# A nanobody on an ABM domain: what each mutation does at the interface

The target is an ABM domain-containing protein from bacteria, and the binder is a nanobody, a single antibody domain that reaches its target largely through three loops, CDR1 to CDR3. Every structure and every outcome below is computed with a prediction model; none comes from an assay, so whether any of these designs really binds is unknown. Residues are numbered sequentially along each chain, not by an antibody scheme.

Target sequence: MIIILARINVRPEKRRELRLTFQAIVEQLRKERGCLRANFYQAAENENEFLVVEEWATHKDTNDHLASDLITVLIGAGSLMVRPPEIMIHTVNNSKKFGSDYQ

Starting nanobody: QVQLQESGGGLVQAGGSLRLSCAASGIDGSILFMAWYRQTPGKQRERIAIILSDGRIKYVDSVKGRFTISRDDAKNTMYLQMNSLIPEDTAVYYCNLLELRGGRATFFWGRGTQVTVSS

The predicted pose of the binder on its target:
Amino acid sequence: MIIILARINVRPEKRRELRLTFQAIVEQLRKERGCLRANFYQAAENENEFLVVEEWATHKDTNDHLASDLITVLIGAGSLMVRPPEIMIHTVNNSKKFGSDYQ
Amino acid sequence: QVQLQESGGGLVQAGGSLRLSCAASGIDGSILFMAWYRQTPGKQRERIAIILSDGRIKYVDSVKGRFTISRDDAKNTMYLQMNSLIPEDTAVYYCNLLELRGGRATFFWGRGTQVTVSS
Repeated sequence: MIIILARINVRPEKRRELRLTFQAIVEQLRKERGCLRANFYQAAENENEFLVVEEWATHKDTNDHLASDLITVLIGAGSLMVRPPEIMIHTVNNSKKFGSDYQ
Repeated sequence: QVQLQESGGGLVQAGGSLRLSCAASGIDGSILFMAWYRQTPGKQRERIAIILSDGRIKYVDSVKGRFTISRDDAKNTMYLQMNSLIPEDTAVYYCNLLELRGGRATFFWGRGTQVTVSS
């Protein structure tokens, strides 16, 4: 499983436009093969900070996504930001779920 | 820090050919892909060709069959062979690279090279 995290700092006057753009982007992401999850979050402590969280099934699906036309939209959205987004790509080798232990 | 330098642009008659080169230096991570973009005045940059780290290649329809992307991994150099050029191919051509380093993905751009196709 592959996790992509994109940290975004929007120009305050562009915040509405960025929010609408990324809402549309994540809707399209969820339709791509191998996309397990895609969400766009706004930081509670700073209305100009956003996080995109993407979960991909395989490296191949992730590479296909990074080569997609949708990435050109992400590149174009850079004009709405105060600096380039910080993008982290994590390969998850193992996952554990904590459950009833929190009872 | 990654730096990209394009070369091989210039003036060419319609029907002619050019070969663009993009030399990459300062790579400290792995390359996820390399791509060629072009931009005409008053228009957005258009990605016209991409080569992935696994060797897969994609083109936009307007250049398919006329342009060929390739790379020399030993030299960290990407090429664009442009055949059967038409005046509509006139643009600034940019090299683009996505580097993965320590889990961080970063886009890098060259300064561009002008291609002018005369009728």

The binder covers two neighboring surfaces of the target. One is helical, and it mixes greasy residues (L66, A67, I71, I75) with polar and charged ones (K60, N63, D64, D69, T72). The other is a strand running from E86 through I87, M88 and I89 to H90.

In the starting model, CDR3 lies along the strand. The backbones of the binder's G103 and A105 hydrogen-bond with the backbones of the target's I89 and I87, while R104 forms a salt bridge with E86. L100 touches I89, L98 reaches L66, and F107 sits against I71 and I75. CDR1 and CDR2 face the helices: F33 meets L66, I50 meets A67, L52 meets N63 and A67, and R56 pairs with D64 despite having K60 close by. From the framework, Y37 and W109 rest on I75, and R47 forms a salt bridge with D69.

Each step below mutates the best design so far, called the template.

Step 1. The mutations are F33I in CDR1 and G103L in CDR3. The modelled interaction is about as strong as before, so the template stays as it is. I33 still touches the target's L66, as F33 did. L103 keeps the backbone hydrogen bond with I89 and adds side-chain contact with M88 and H90, where glycine had nothing to offer. The added contact brings no predicted gain, and because the two changes came together, one could be masking the other.

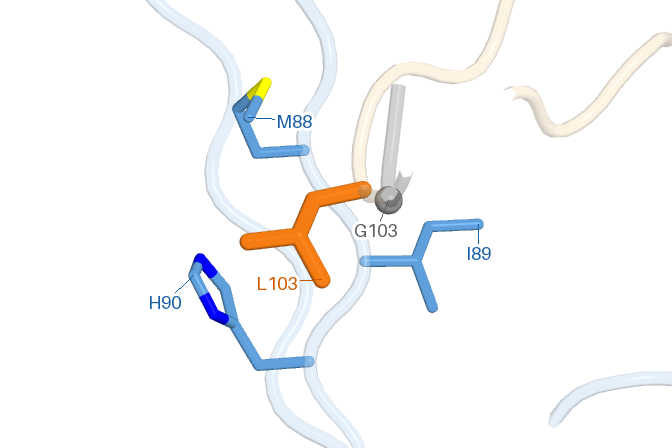
G103L beside M88, I89 and H90 of the target, with the old side chain in gray, the new one in orange and the target's residues in blue. Only one of the repeated predictions is pictured each time, with dashes for its possible hydrogen bonds; the description keeps to bonds found in a majority of the models.

Step 2. The mutation is L100Y, in CDR3. It is expected to hurt binding, and the template is kept. L100 makes a greasy contact with the target's I89. Y100 keeps that contact and even adds a hydrogen bond to the backbone of I89, so the contacts alone don't explain the loss. One possibility is that the larger, more polar aromatic side chain suits this spot less well than leucine.

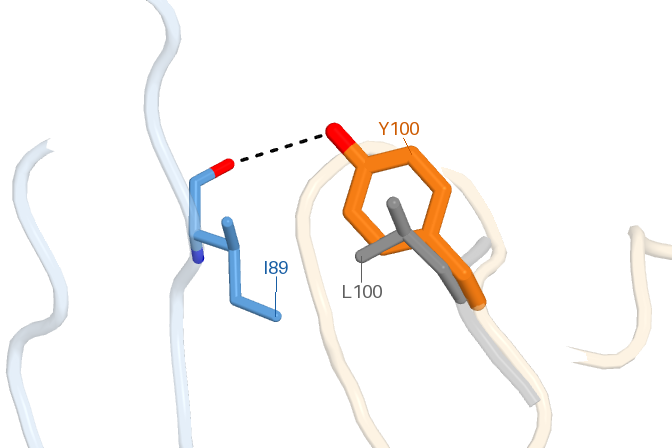
L100Y beside the target's I89.

Step 3. The mutations are L52N in CDR2 and G103N in CDR3. Together they are predicted to boost binding, and both carry forward into the new template. N52 gives up most of leucine's contact with the helix, losing N63 and only grazing A67. N103 keeps the backbone hydrogen bond with I89, and its side chain now touches H90 and hydrogen-bonds to it. A polar side chain beside the polar H90 is a plausible source of the gain, but the pair was never split, so neither mutation can claim it.

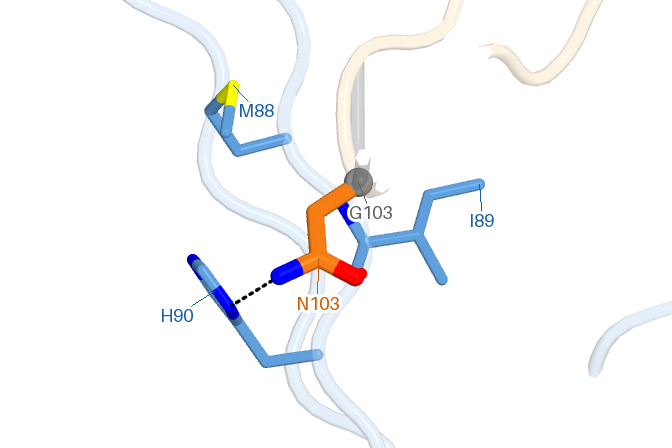
G103N beside M88, I89 and H90 of the target.

Step 4. The mutation is F107V, in CDR3. Computed binding goes down sharply, and the template is unchanged. In the template, F107 spreads over three isoleucines of the target: I71 and I75 on the helical side and I87 on the strand. V107 reaches only I75. Valine is greasy too, so the likely problem is size: it is too small to fill the space the phenyl ring occupied.

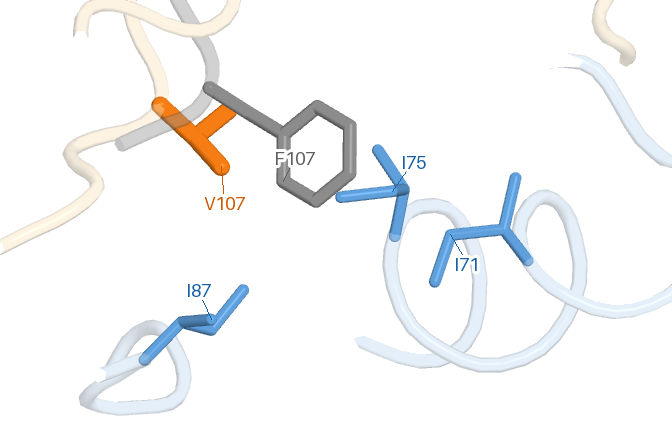
F107V beside I71, I75 and I87 of the target.

Step 5. The mutations are I50T in CDR2 and R104H in CDR3. The pair is expected to reduce affinity by a large margin, so the template stands. T50 only grazes the target's A67, which I50 had covered. H104 still rests on E86 and M88 but no longer forms the salt bridge with E86. A greasy contact and a charge pairing are therefore lost at once. Either could matter, and this step can't say which costs more.

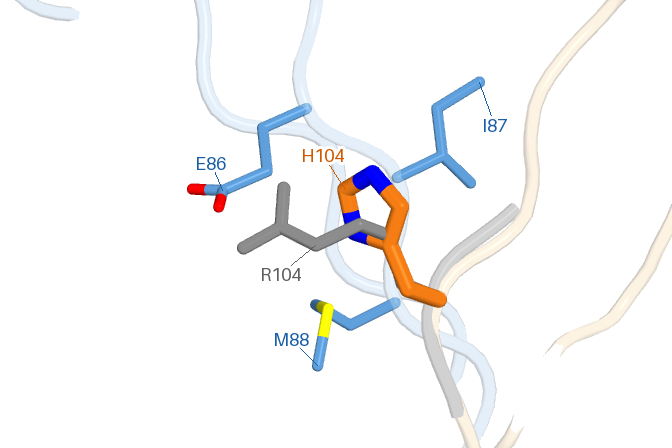
R104H beside E86, I87 and M88 of the target.

Step 6. The mutation is A105P, in CDR3. It is predicted to diminish binding severely, and the template remains. A105 is small, touches I87 and I89, and shares a backbone hydrogen bond with I87. With P105 the model no longer settles on a reliable placement, so its contacts can't be read. Proline is rigid and poorly suited to backbone hydrogen bonding, which may be why it fails where the chain pairs with the strand.

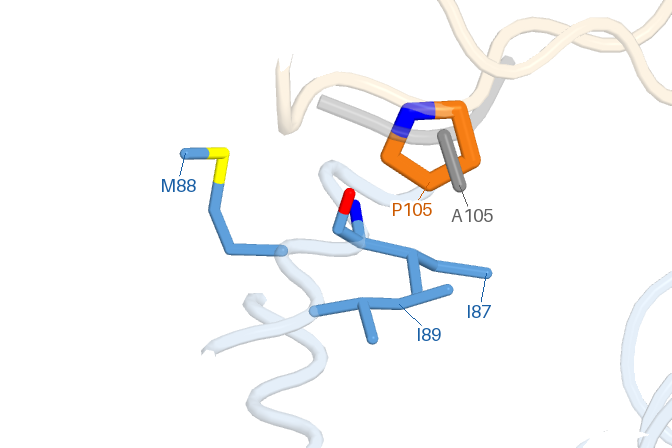
A105P beside I87, M88 and I89 of the target.

Step 7. The mutation is R56T, in CDR2. Computed binding hardly moves, and the template is retained. R56 forms a salt bridge with the target's D64 but also sits near K60, which carries the same positive charge. T56 has no lasting contact with the target at all. That so much can vanish at so little predicted cost suggests that arginine's attraction to D64 was largely offset by its repulsion from K60.

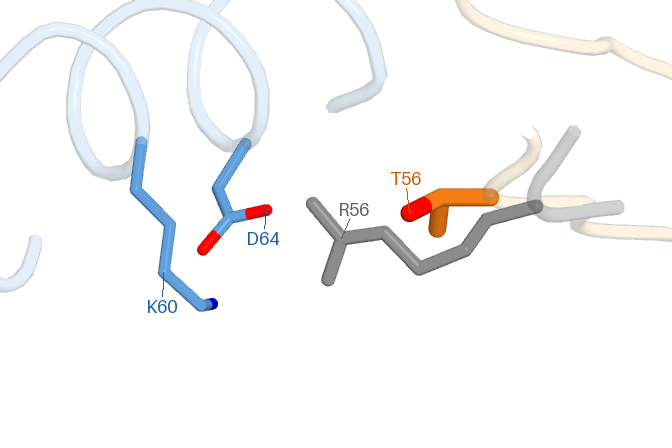
R56T beside K60 and D64 of the target.

Step 8. The mutations are R56L and K58W, both in CDR2. The modelled interaction gets far weaker, and neither is kept. In the template, R56 pairs with D64, and K58 just brushes A67 and S68. The variant has no dependable pose, so its new contacts are unknown. Two greasy side chains replace two positive ones close to the acidic D64 and D69, which may be a poor match in polarity. Losing R56 alone looks tolerable from the previous step, but K58W was not tested by itself.

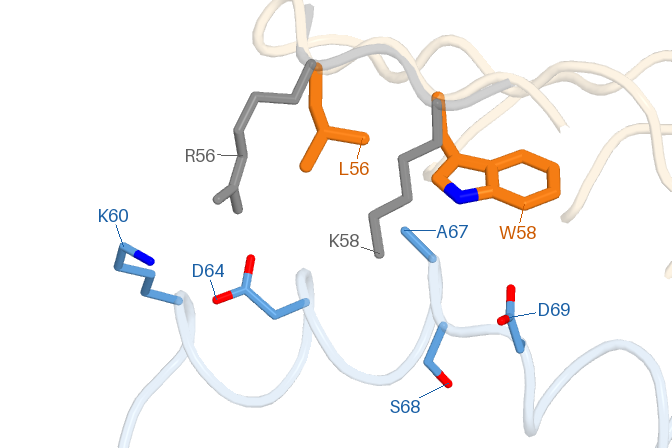
R56L and K58W, laid onto the template's pose, beside K60, D64, A67, S68 and D69 of the target.

Step 9. The mutation is R104G, in CDR3. It is expected to hurt binding badly, and the template holds. R104 lies against E86 and M88 and forms a salt bridge with E86. Glycine has no side chain to do either, and the model moves the binder to a different place, where G104 only grazes the target's L20. This step changes residue 104 alone, so it suggests that the arginine side chain helps hold the binder in position.

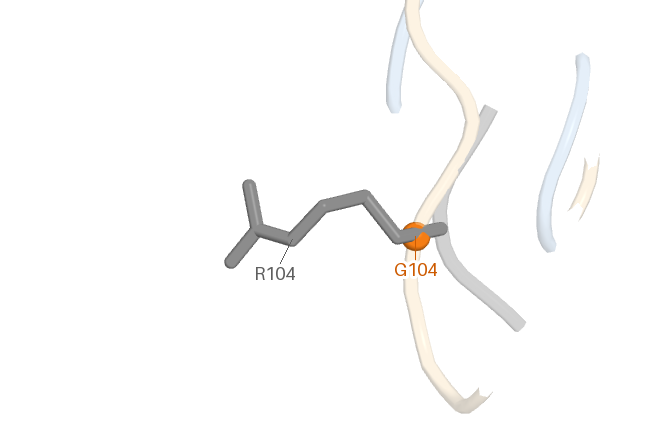
R104G, with the old binder laid onto the new pose; no target residue is close enough to be drawn.

Step 10. The mutations are L100I and F107S, both in CDR3. Computed binding falls steeply, and the template is not replaced. I100 barely reaches I89, and S107 touches I75 but loses I71 and I87. Elsewhere, R47 lets go of T72 and N103 loses its packing on H90, while L32 gains N63 and L66 and F33 gains A67. The new contacts evidently don't compensate. Serine is small and polar among isoleucines, a likely handicap, though the share due to L100I is unknown.

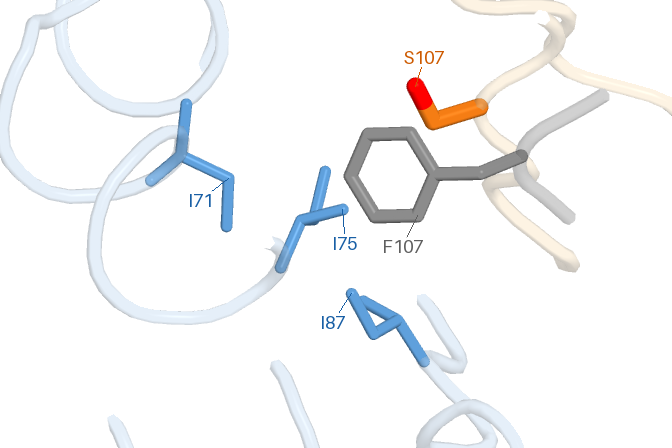
F107S beside I71, I75 and I87 of the target.

Step 11. The mutation is L100F, in CDR3. It is predicted to weaken binding greatly, leaving the template as it was. Leucine's contact with I89 can't be compared with phenylalanine's, because the variant's pose is not trustworthy. Phenylalanine is as greasy as leucine, so polarity is an unlikely culprit. Like the tyrosine tried earlier, it is a bulky aromatic, and the space beside I89 may simply not accommodate the ring well.

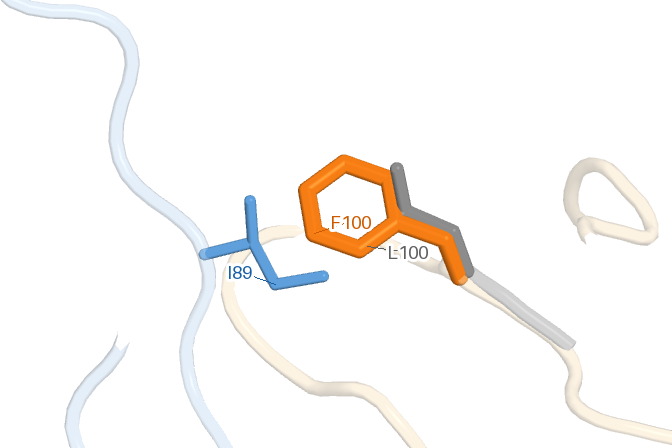
L100F, laid onto the template's pose, beside the target's I89.

Step 12. The mutation is A105D, in CDR3. The modelled interaction weakens dramatically, and the template keeps its alanine. A105 touches I87 and I89 while its backbone bonds with I87. No clear placement emerges for D105. A negative charge facing two isoleucines, with the acidic E86 next along the strand, is a poor chemical match and probably contributes to the failure.

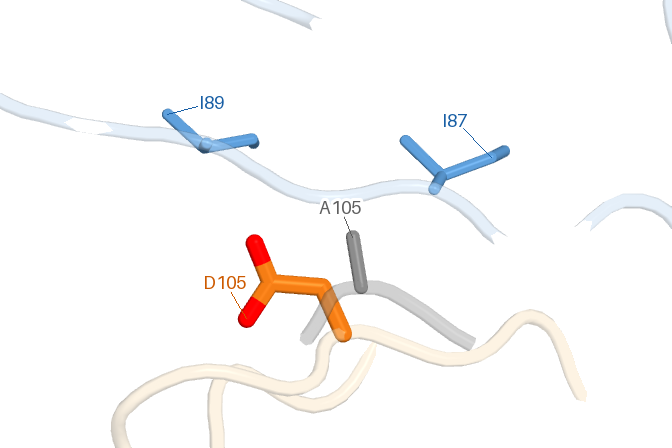
A105D, laid onto the template's pose, beside I87 and I89 of the target.

Step 13. The mutations are L32Y in CDR1 and N103M in CDR3. Together they are expected to reduce affinity substantially, so the template goes on unchanged. Y32 makes fuller contact with L66 and I89 than L32, which only skims them. M103 keeps the backbone hydrogen bond with I89 and touches M88 and H90, but the side-chain hydrogen bond to H90 is gone. That loss may contribute, yet it hardly seems enough for so large a drop, and the contacts leave the rest unexplained.

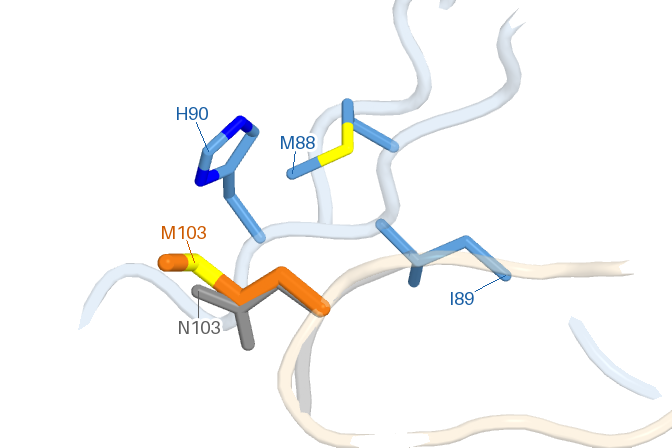
N103M beside M88, I89 and H90 of the target.

Step 14. The mutations are N103R and A105D, both in CDR3. Computed binding drops heavily, and the template survives intact. N103 had bonded with I89 and H90, and A105 with I87; the variant has no reliable pose in which to look for replacements. A105D was already very damaging alone, so it may account for much of this result. What N103R does by itself remains open.

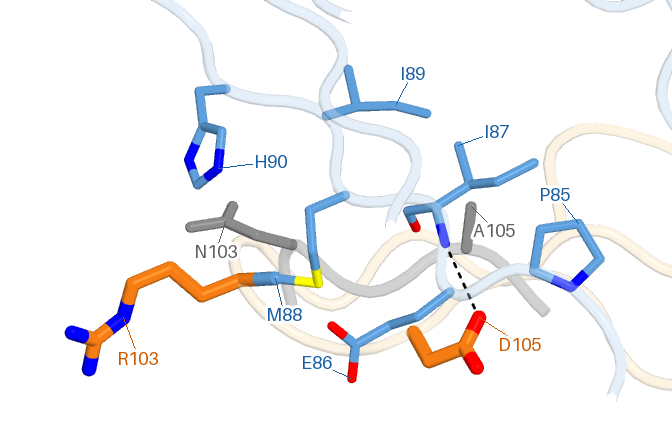
N103R and A105D beside P85, E86, I87, M88, I89 and H90 of the target.

Step 15. The mutations are R56H in CDR2 and R104N in CDR3. The pair is predicted to diminish binding by a wide margin, and the template is left alone. Both arginines had salt bridges, R56 with D64 and R104 with E86. The model finds no convincing position for the variant. Asparagine is shorter than arginine and uncharged, so it can't restore the pairing with E86, which is a plausible part of the problem. The effect of R56H isn't isolated.

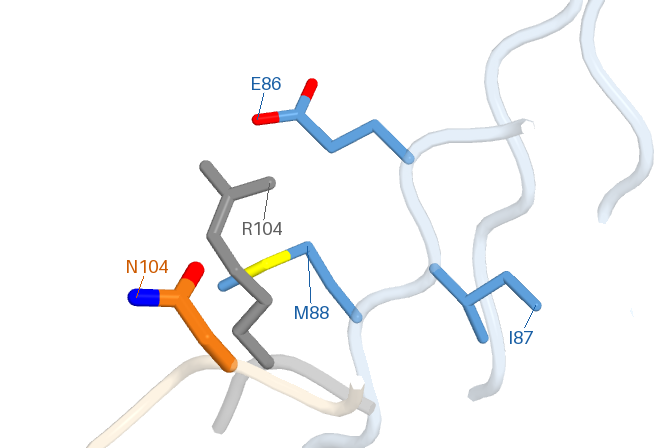
R104N, laid onto the template's pose, beside E86, I87 and M88 of the target.

Step 16. The mutation is A105Y, in CDR3. It is expected to hurt binding severely, and the template persists. A105 fits against I87 and I89 with a backbone hydrogen bond to I87. Tyrosine is far larger, and the model can't place the variant with any certainty. The simplest inference is crowding: a big ring is asked to fit where a single methyl group sat close to the strand.

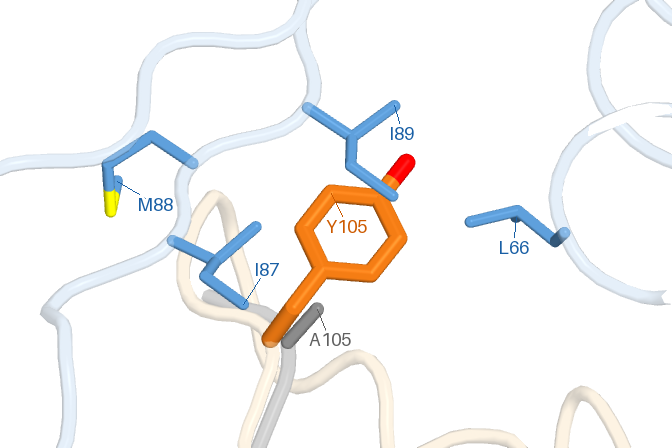
A105Y, laid onto the template's pose, beside L66, I87, M88 and I89 of the target.

Step 17. The mutation is R56N, in CDR2. The modelled interaction gets stronger, and R56N joins the template. N56 swaps arginine's salt bridge with D64 for a hydrogen bond to the same residue, and the like charge near K60 is gone. Nearby, L32 now packs against L66, and D54 hydrogen-bonds to N63. Threonine also removed the clash of charges but touched nothing, so the gain probably depends on keeping a polar link to D64, perhaps helped by the new neighboring contacts.

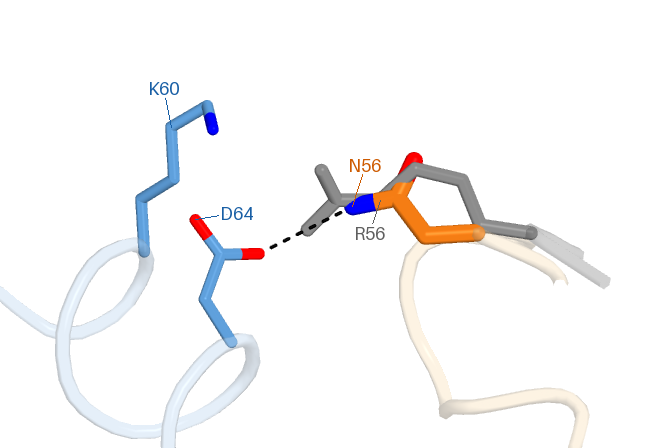
R56N beside K60 and D64 of the target.

Step 18. The mutations are N52K in CDR2 and R104W in CDR3. Computed binding goes down by a large amount, and neither mutation is adopted. K52 does gain a salt bridge with D64 and contact with A67. W104 stays on M88 but loses E86, both the contact and the salt bridge. L32 also loses L66, F33 loses I71, and D54 loses N63. Trading a positive side chain for a greasy one beside the acidic E86 may be costly, though the two mutations aren't separated.

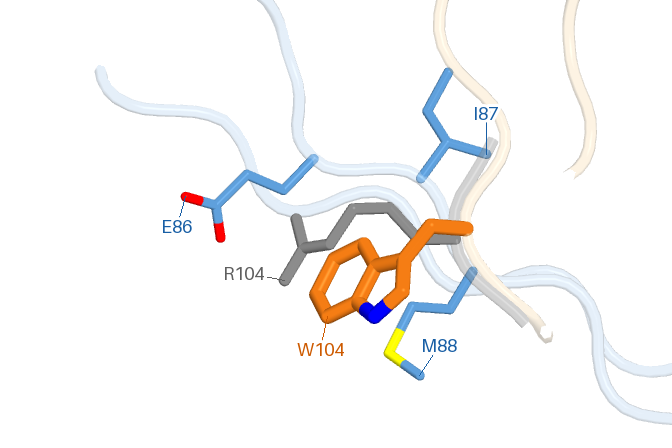
R104W beside E86, I87 and M88 of the target.

Step 19. The mutation is F33T, in CDR1. It is predicted to enhance affinity, and T33 enters the template. F33 had touched L66 and I71; T33 keeps only L66, and F107 loses its contact with I87. In exchange, N52 packs against N63 and S53 hydrogen-bonds to it. A smaller, more polar side chain may let CDR2 settle closer to the polar part of the helix, but that is an inference from the contacts.

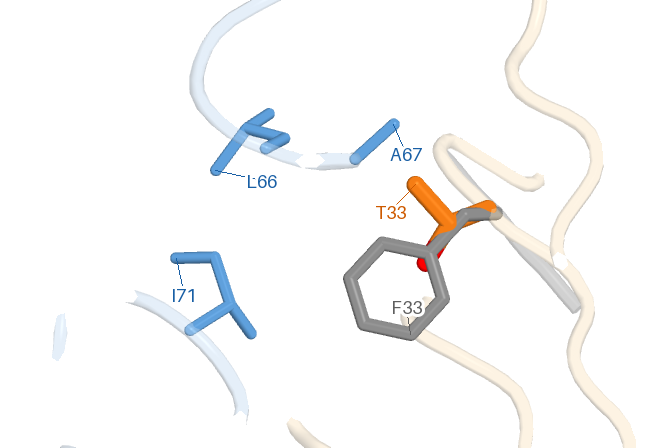
F33T beside L66, A67 and I71 of the target.

The best design overall is this last template, which carries F33T, L52N, R56N and G103N. Its computed binding is far stronger than the starting nanobody's, and its interface is modelled with confidence.

Final nanobody: QVQLQESGGGLVQAGGSLRLSCAASGIDGSILTMAWYRQTPGKQRERIAIINSDGNIKYVDSVKGRFTISRDDAKNTMYLQMNSLIPEDTAVYYCNLLELRGNRATFFWGRGTQVTVSS

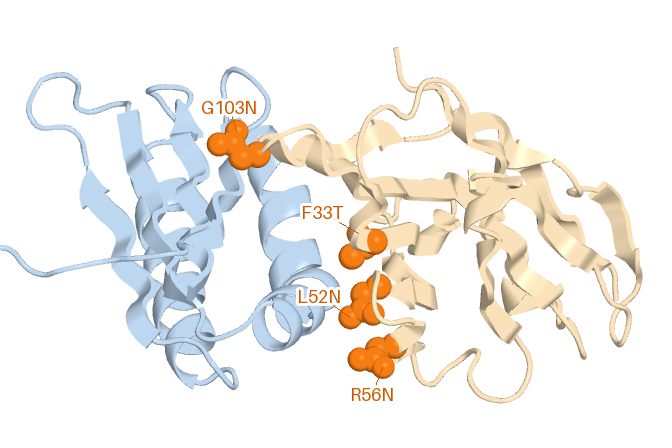
The whole final complex, with the target in pale blue, the binder in pale orange and the side chains that differ from the start shown as orange spheres.

What does this target want from a binder? Along the strand, the predictions favor a CDR3 that pairs backbone to backbone with I87 and I89. Position 105 should stay small: proline, aspartate and tyrosine each fail there alone. Position 100 favors leucine beside I89; both aromatics do worse, and isoleucine was tried only alongside another mutation. Position 107 needs a large greasy side chain against I71 and I75, since valine alone is too little.

Position 104 favors arginine. Glycine alone is very damaging, and histidine, asparagine and tryptophan all appear in failing pairs. Its salt bridge with E86 may not be the whole story, because the final model lists only its contact with M88. At 103, asparagine beside H90 belongs to a successful pair, but its own share is unproven.

Facing the helices, the predictions favor modest polar side chains near N63 and D64. Asparagine at 56 beats both arginine and threonine, and threonine at 33 beats phenylalanine. Asparagine at 52 arrived with G103N, so its credit stays shared. What to avoid is bulk or charge at 105, aromatic rings at 100, and a small side chain at 107.